# Side-chain replacements in a minibinder against a fascin domain-containing protein

The target was a fascin domain-containing protein from Fusobacterium ulcerans, or possibly one domain of it.

Target sequence: MKIMKEVTVAIAISGGKYLTAVNRGGMGEKENLLSIHTDAKAIGPWEEFSFEKCDDTHVAIKTGSGKYLSIKSNNNTDPGNAFPVHTDAVWIREWERFTLCYLENGKYALRTASGNYVTFVNNGGMSDKYLQLSTDATTITPKEKVQVILVP

Starting binder sequence: MPEFSRADLLAYIEFFLSSDADNVSPALANILAHNILRALARRAREGGFSDEDFDFDDFDEDFDFSPAEFRRFARRHRRVLERIAGLDD

Predicted starting complex, target first:
């Protein structure tokens, strides 16, 4: 039981790239173009996450700093329609809840509470001055598919 | 890609054979099963594992196990999986 209580993962995108929470997380919505990168080629501390169970179908995605990925807009819009993904949430509400949807061949999609999917813009690797993730996809294409890599 | 030690692989096999696997979220259990089975399959291929009781070519494509299905699989094949985890150590 002890070794399974909190498991560290990396989230791999196509082309050998990884999702990065810059500074191990804790960056707000205003910093959304700086809070997430998708071009890391190795797993370092900023690419390590854990999934915290919310219920049978939902998890929160915790960064190394202990804060969560969130799609909450400063405008307090519908969960799942906010395009910025930020890493500063300290509690789990609708905007921090995701479903890991298994697809095939060890690939997953991340679905927001509103039923939309997280998209890795351009299959990852965007320059840090552009949007890295969007959250408005209603279908799954290669840009929504990730592998989840267990970090020993 | 991270590599799993022999001890890690054996611990994960033991985890799935125990009732503790029922206490994690289904999504996490599925992720663990896929990662561990992929690591074992790679060890078997790279180590030249040959066993007339077991064909690993069937595992690369359809690892869509629920936690209960993976536990039944691991129980059925425990000896083979543990032998593979010990290859090249």
């Amino acid at each position: 039981m002890k070794i399974m209580k909190e498991v560290t993962v990396a989230i791999a995108i196509s082309g050998g790239k990884y999702l990065t929470a810059v500074n191990r997380g804790g960056m707000g919505e205003k910093e959304n173009l700086l809070s997430i990168h998708t071009d890391a080629k190795a797993i370092g501390p900023w690419e390590e996450f854990s999934f915290e169970k919310c219920d049978d179908t939902h998890v929160a995605i915790k960064t190394g700093s202990g804060k969560y990925l969130s799609i909450k807009s400063n405008n307090n819009t519908d969960p799942g329609n906010a395009f910025p993904v930020h890493t500063d949430a300290v509690w789990i509400r609708e905007w921090e809840r995701f479903t890991l949807c298994y697809l095939e061949n060890g690939k997953y999609a991340l679905r927001t509470a509103s039923g939309n999917y997280v998209t890795f813009v351009n299959n990852g690797g965007m320059s840090d001055k552009y949007l890295q993730l969007s959250t408005d996809a209603t279908t799954i294409t290669p840009k929504e598919k990730v592998q989840v890599i267990l970090v020993p | 890609m991270p590599e799993f030690s022999r001890a890690d692989l054996l611990a994960y096999i033991e985890f799935f054979l125990s009732s503790d696997a029922d206490n994690v979220s289904p999504a996490l259990a599925n992720i663990l099963a896929h990662n561990i089975l992929r690591a074992l399959a790679r060890r078997a291929r790279e180590g030249g594992f040959s066993d007339e009781d077991f064909d690993f070519d069937d595992f690369d494509e359809d690892f869509d196990f629920s936690p209960a299905e993976f536990r039944r699989f691991a129980r059925r094949h425990r000896r083979v999986l543990e032998r593979i985890a010990g290859l090249d150590d």

All structures and effects on binding described here were computed, and none was tested by experiment.

## Step 1: aspartate 20 to glutamate

The starting binder, which served as the initial template, could not be placed reliably on the target, so Asp20 in its second helix had no identifiable partner. Predicted binding was weaker with the longer acid. The placement remained uncertain, offering no structural explanation.

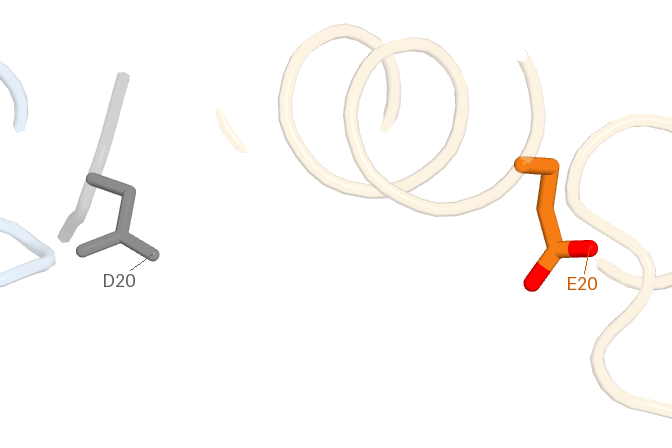
Aspartate 20 to glutamate, with the old binder overlaid on the new pose and the old side chain gray, the new orange, and no target residue (blue in close-ups) near enough to draw. Here and below, any dashes link polar atoms that lie close in one sampled model; the text goes by what most predictions agree on, which may be fewer bonds.

## Step 2: phenylalanine 4 to leucine, asparagine 35 to lysine, isoleucine 36 to alanine

Binder Phe4 lay in the N-terminal loop and Asn35 and Ile36 in helix 3, all without dependable contacts. Together the replacements weakened predicted binding. The binder still found no convincing position, and the template was unchanged.

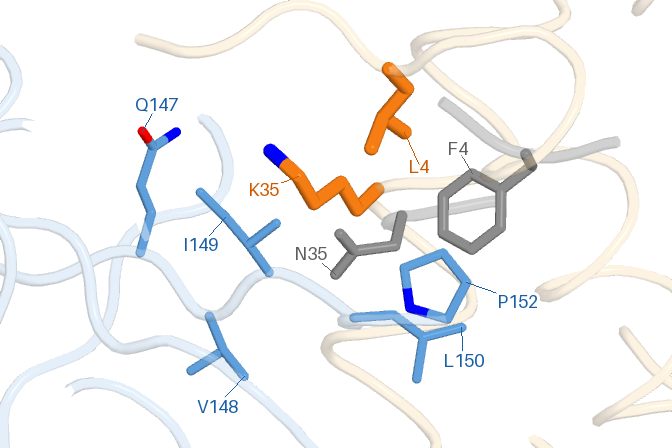
Asparagine 35 to lysine and phenylalanine 4 to leucine, with target Gln147 to Leu150 and Pro152.

## Step 3: phenylalanine 4 to leucine, isoleucine 31 to valine

Neither Phe4 in the binder's opening loop nor Ile31 in helix 3 had an established partner. Predicted binding became stronger, and this design became the template.

A credible pose emerged, with Leu4 against target Leu150 and Val31 against target Tyr108 and Val148. Smaller nonpolar side chains may have fitted these hydrophobic strand residues better, although neither replacement was tried alone.

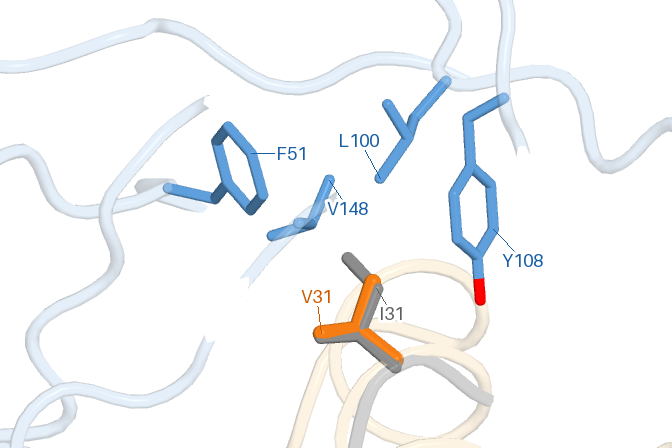
Isoleucine 31 to valine, with target Phe51, Leu100, Tyr108 and Val148.

## Step 4: tyrosine 12 to lysine, histidine 34 to arginine

Binder Tyr12, in helix 1, rested on target Ile3 and Leu150, while His34 in helix 3 met target Tyr102. The variant was predicted to bind more weakly and was dropped. Its pose was no longer reliable. Flexible, charged side chains were probably poor substitutes for rings on these largely nonpolar surfaces.

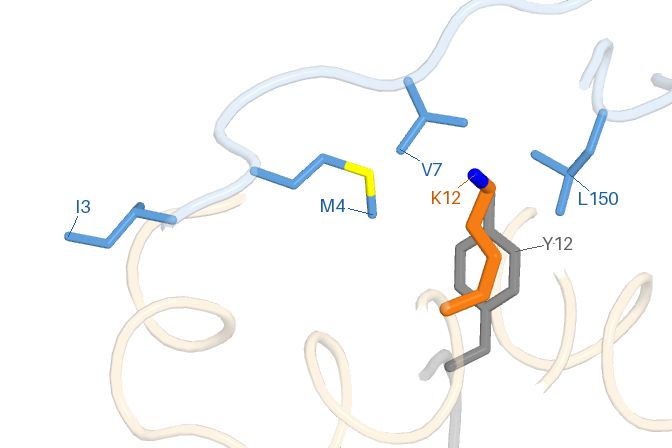
Tyrosine 12 to lysine, with target Ile3, Met4, Val7 and Leu150.

## Step 5: asparagine 30 to histidine

From helix 3, binder Asn30 formed a hydrogen bond to target Tyr108. Histidine strengthened predicted binding and entered the template.

His30 kept that bond and also leaned on target Tyr102, although binder Tyr12 lost contact with target Ile3. An imidazole offers both polar nitrogens and a flat face, which probably suited the neighboring tyrosines better than an amide did.

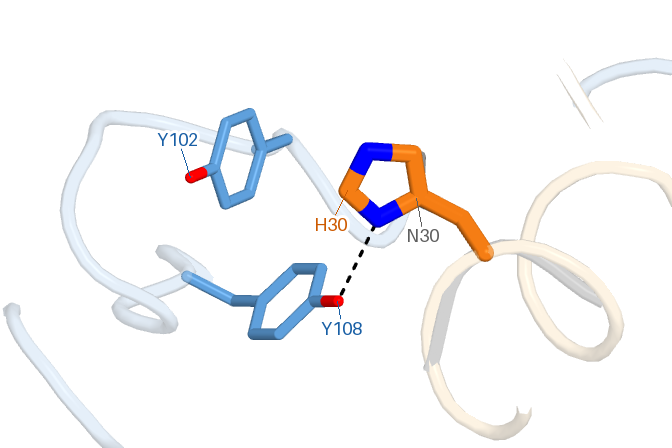
Asparagine 30 to histidine, with target Tyr102 and Tyr108.

## Step 6: proline 2 to glutamine, tyrosine 12 to asparagine

Pro2, in the binder's opening loop, nestled against target Ile43, Ile149 and Pro152. Tyr12 in helix 1 covered target Met4 and Leu150. Predicted binding was far weaker, and the template stood.

No trustworthy pose survived. Both replacements put polar amides where rings had covered hydrophobic residues, so either could have been responsible.

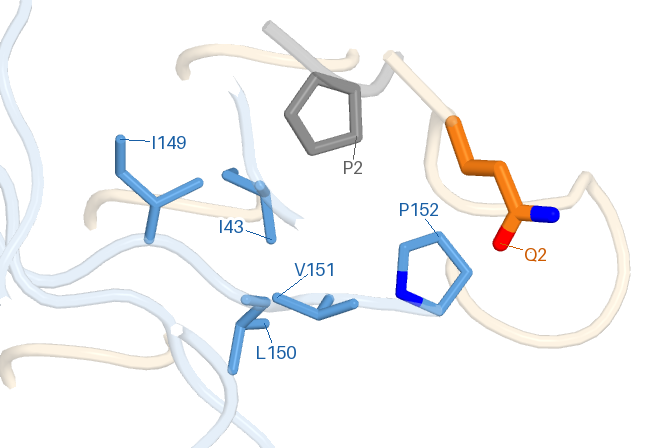
Proline 2 to glutamine, with target Ile43 and Ile149 to Pro152.

## Step 7: alanine 27 to leucine, asparagine 35 to tryptophan, aspartate 60 to serine

In binder helix 3, Ala27 touched target Leu100, while Asn35 hydrogen-bonded to the backbone of target Val148 and Leu150 and lay against Ile149 and Leu150. Asp60, in helix 4, had no persistent partner. The combination caused a large loss of predicted binding and was set aside.

The model could no longer place the binder with confidence. Leucine may have crowded a tight site, and tryptophan could not have reproduced the amide's pairing with the backbone.

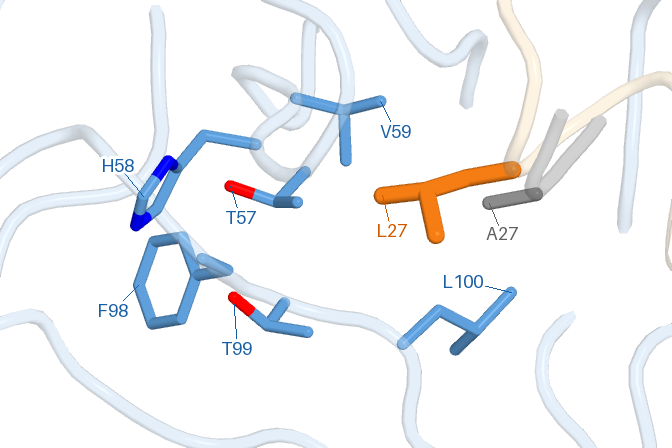
Alanine 27 to leucine, with target Thr57 to Val59 and Phe98 to Leu100.

## Step 8: alanine 29 to leucine, glutamate 61 to leucine

Neither Ala29 in binder helix 3 nor Glu61 in the loop after helix 4 touched the target consistently. With both leucines, predicted binding was stronger, and both were carried forward.

Leu29 still had no regular partner, and Leu61 only grazed target Tyr102. Contact with target Pro152 passed from binder Pro2 to Asp8. These small shifts did not clearly explain the gain.

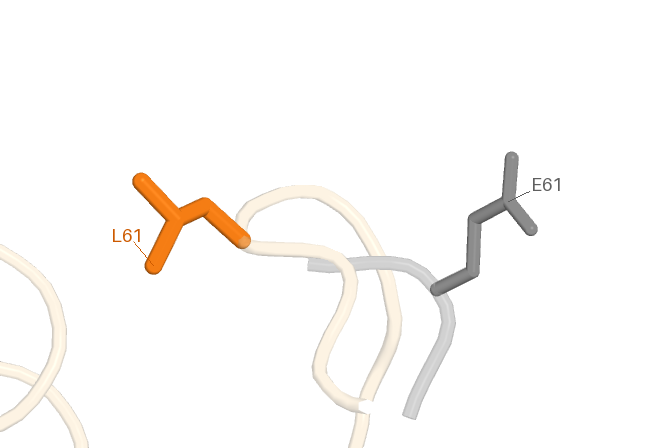
Glutamate 61 to leucine, with the old binder overlaid on the new pose and no target residue near enough to draw.

## Step 9: leucine 4 to isoleucine, tyrosine 12 to methionine

The binder's loop residue Leu4 lay on target Leu150 and Pro152. Tyr12, in helix 1, contacted target Met4 and Leu150 and hydrogen-bonded to the backbone of Val151. Predicted binding turned far weaker, so neither replacement was kept.

Ile4 only brushed its partners, and Met12 retained just Leu150. Binder Asp62 reached target Asn105, but contacts with target Val7, Asp56 and Pro152 were lost elsewhere. Hydrophobicity alone was apparently insufficient, since isoleucine branches differently from leucine and methionine lacks tyrosine's ring and hydroxyl.

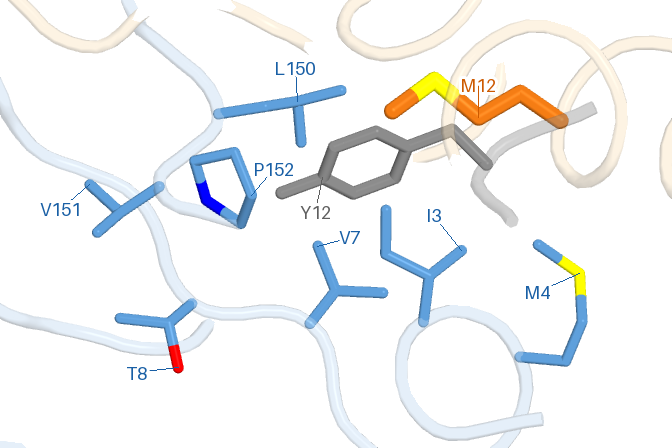
Tyrosine 12 to methionine, with target Ile3, Met4, Val7, Thr8 and Leu150 to Pro152.

## Step 10: asparagine 35 to methionine, leucine 61 to isoleucine

In this template, Asn35 of helix 3 bonded to the backbone of target Val148 and touched Leu150, while the binder's loop residue Leu61 skimmed target Tyr102. The pair was predicted to bind much more weakly and was discarded.

The pose became uncertain. Losing the amide seemed the likelier cause, because methionine cannot satisfy a strand's exposed backbone groups in the same way.

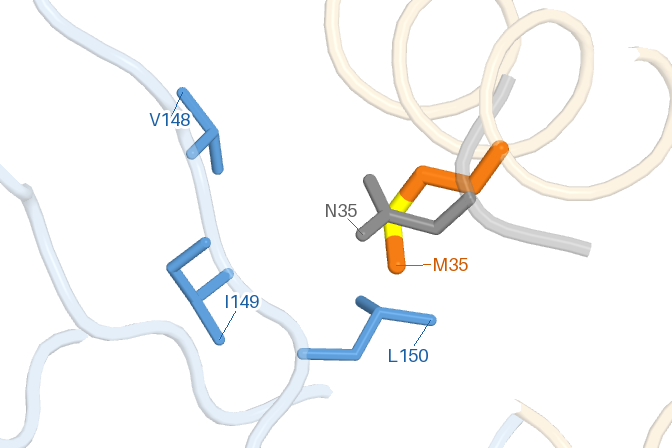
Asparagine 35 to methionine, with target Val148, Ile149 and Leu150.

## Step 11: glutamate 3 to arginine, valine 24 to serine, histidine 34 to valine

Among the binder's loop residues, Glu3 had no stable contact and Val24 lightly touched target Lys53. His34, in helix 3, pressed on target Tyr102 and Gly106. Stronger predicted binding made this variant the template.

Arg3 and Ser24 behaved like their predecessors, and Val34 only brushed target Gly106 and Tyr108. However, the backbone of binder Asp62 now hydrogen-bonded to target Tyr102, and binder Phe63 settled on target Tyr102 and Asn105. The smaller valine may have made room for this loop, though its effect was not isolated.

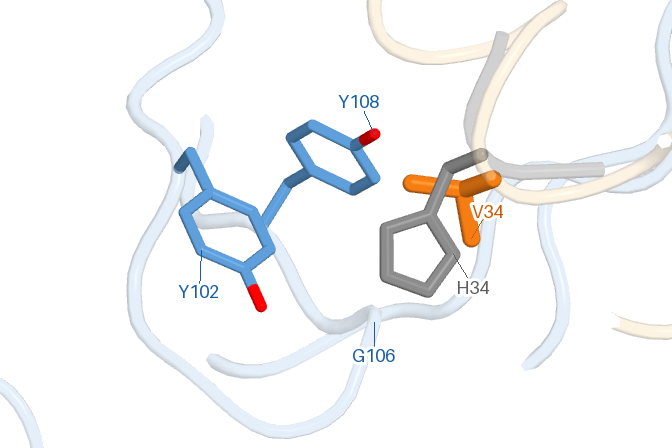
Histidine 34 to valine, with target Tyr102, Gly106 and Tyr108.

## Step 12: aspartate 8 to arginine, asparagine 23 to glutamate, proline 26 to arginine

Binder Asp8 (helix 1) touched target Pro152, Asn23 (helix 2) grazed target Lys53, and Pro26 (helix 3) rested on target Asp56. Predicted binding was much weaker, leaving the template in place.

The binder shifted, and neither arginine found a lasting partner. Glu23 touched target Thr57 and formed a backbone-to-backbone hydrogen bond with target Asp56. Binder Asp22 gained a salt bridge to target Lys53 but also approached the like-charged Asp56. Meanwhile the binder's N-terminus left target Ile43 and Ile149, a loss the new polar contacts apparently did not offset.

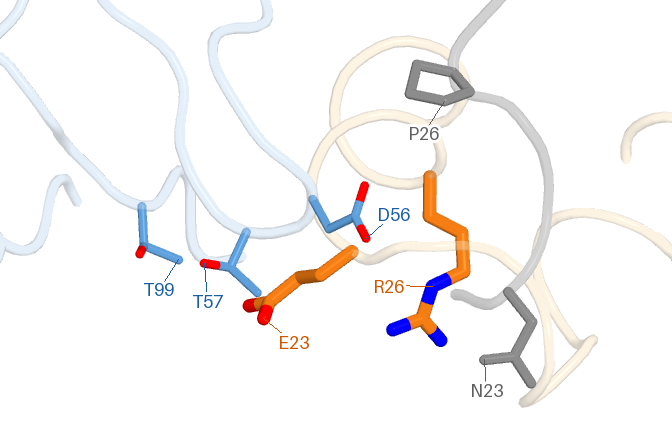
Asparagine 23 to glutamate and proline 26 to arginine, with the old binder overlaid on the new pose, and target Asp56, Thr57 and Thr99.

## Step 13: leucine 32 to isoleucine

Leu32, in binder helix 3, bridged target Val7 and Leu150. Predicted binding was essentially unchanged, and the template retained leucine. Ile32 kept Leu150 but lost Val7, suggesting that the latter contact contributed little from this position.

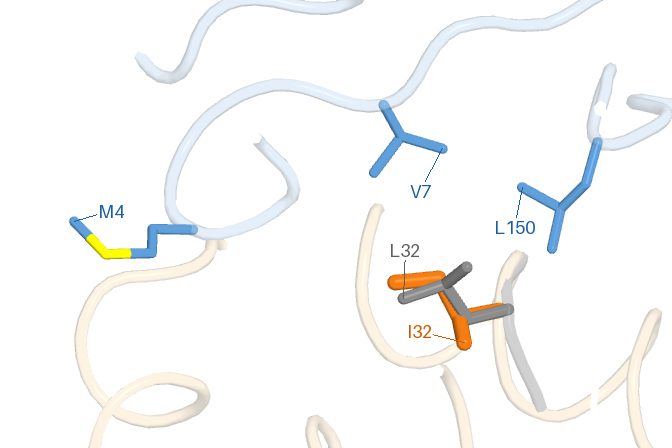
Leucine 32 to isoleucine, with target Met4, Val7 and Leu150.

## Step 14: proline 26 to arginine, alanine 27 to proline

Near the start of binder helix 3, Pro26 met target Asp56 and Ala27 met target Leu100. Far weaker predicted binding ruled the pair out.

The binder took a different pose, with Pro27 on target Val59 and Leu100 and Arg26 lacking a steady partner. Moving the rigid proline along the chain may have altered how the helix met the target.

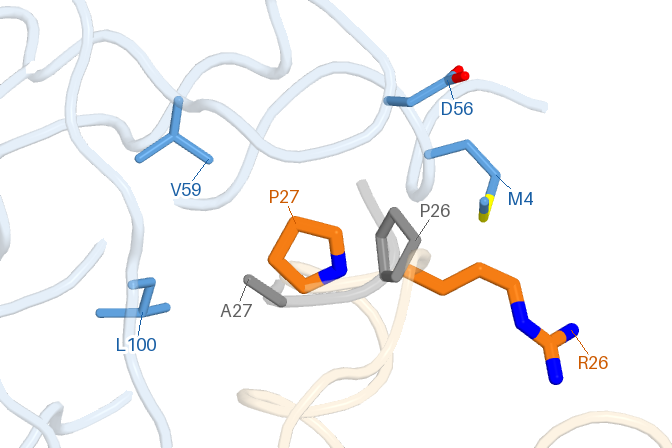
Alanine 27 to proline and proline 26 to arginine, with target Met4, Asp56, Val59 and Leu100.

## Step 15: alanine 27 to proline

Binder Ala27, the helix 3 partner of target Leu100, was replaced on its own. Predicted binding was far weaker, and alanine stayed.

In a changed pose, Pro27 lay against target Thr57 and Val59 instead. This replacement was thus sufficient for a large loss. Together with the leucine variant, it suggested that the site had little room beyond a methyl group, although proline also constrains the backbone.

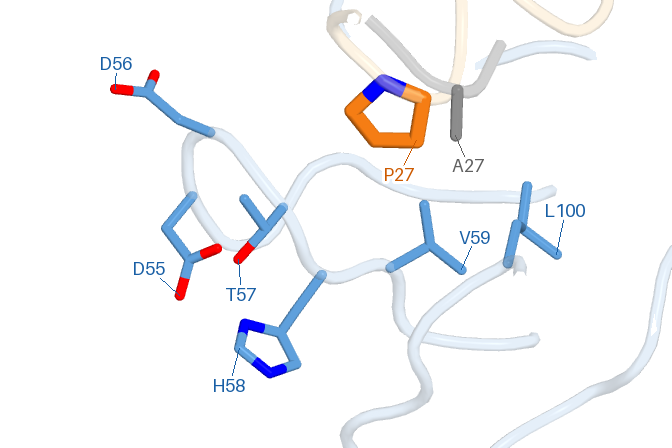
Alanine 27 to proline, with target Asp55 to Val59 and Leu100.

## Step 16: proline 26 to arginine, aspartate 62 to glycine

Pro26 of helix 3 sat on target Asp56. The binder's loop residue Asp62 hydrogen-bonded through its backbone to target Tyr102 and also bonded to the backbone of target Asn105. The variant showed much weaker predicted binding and was not retained.

The pose changed, and neither new residue held a contact. Glycine may have loosened the loop. Arg26 again formed no salt bridge with target Asp56, but it was never tried alone, so its share of the loss stayed uncertain.

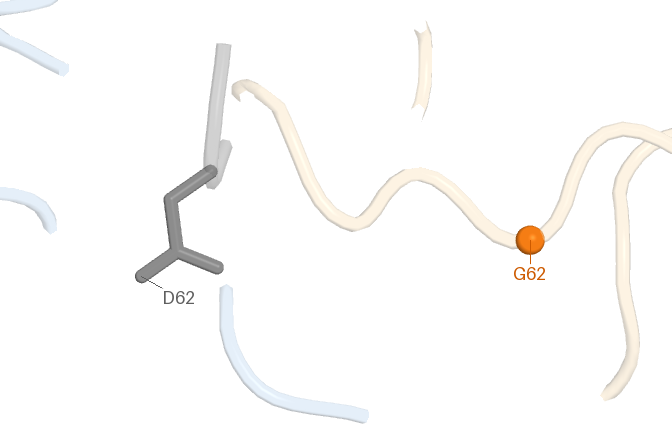
Aspartate 62 to glycine, with the old binder overlaid on the new pose and no target residue near enough to draw.

## Step 17: serine 24 to arginine

Ser24, in the binder loop before helix 3, made only glancing contact with target Lys53. Arginine left predicted binding about level, and serine was kept.

Arg24 hydrogen-bonded to the backbone of target Lys5, and binder Tyr12 regained its bond to the backbone of target Val151. The cost of ordering and desolvating a long, charged side chain may have cancelled any benefit.

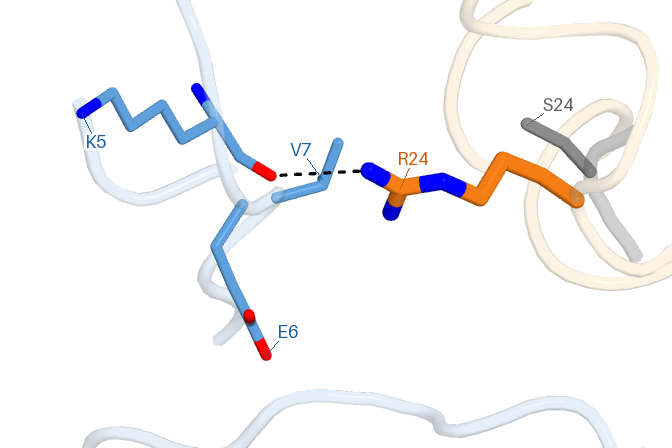
Serine 24 to arginine, with target Lys5, Glu6 and Val7.

## The final design

The best design was the template from step 11, which combined the replacements of steps 3, 5, 8 and 11. It had a confidently modeled interface and far stronger predicted binding than the starting binder.

Final binder sequence: MPRLSRADLLAYIEFFLSSDADNSSPALLHVLAVNILRALARRAREGGFSDEDFDFDDFDLDFDFSPAEFRRFARRHRRVLERIAGLDD

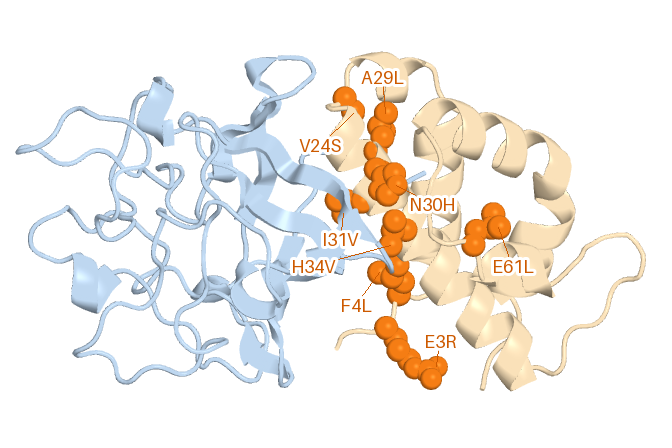
The final complex, with the target pale blue, the binder pale orange and the side chains that differ from the start as orange spheres.

## What the predictions favored

The predictions favored nonpolar cover for the target's C-terminal residues and nearby Met4 and Val7. Binder Met1 and Pro2 covered target Ile149, and Leu4, Tyr12 and Leu32 converged on target Leu150. Binder Tyr12 and Phe15 met target Met4, and Leu28 met target Val7.

Along binder helix 3, the preferred residues were proline at 26, a small alanine at 27 against target Leu100, and a compact valine at 31 against target Tyr108 and Val148. Polar groups served at specific sites: binder His30 at target Tyr102 and Tyr108, Asn35 at the backbone of target Val148 and Leu150, and Arg38 at the backbone of target Asn105. With a small residue at 34, binder Asp62 and Phe63 also reached target Tyr102 and Asn105.

Binder position 24 tolerated arginine and position 32 isoleucine. The clearest replacement to avoid was proline at 27. Every variant that removed binder Tyr12, Pro26 or Asn35 also had weaker predicted binding, though always alongside other replacements. Overall, the models favored close-fitting nonpolar side chains and well-placed hydrogen bonds over added bulk or charge at the interface.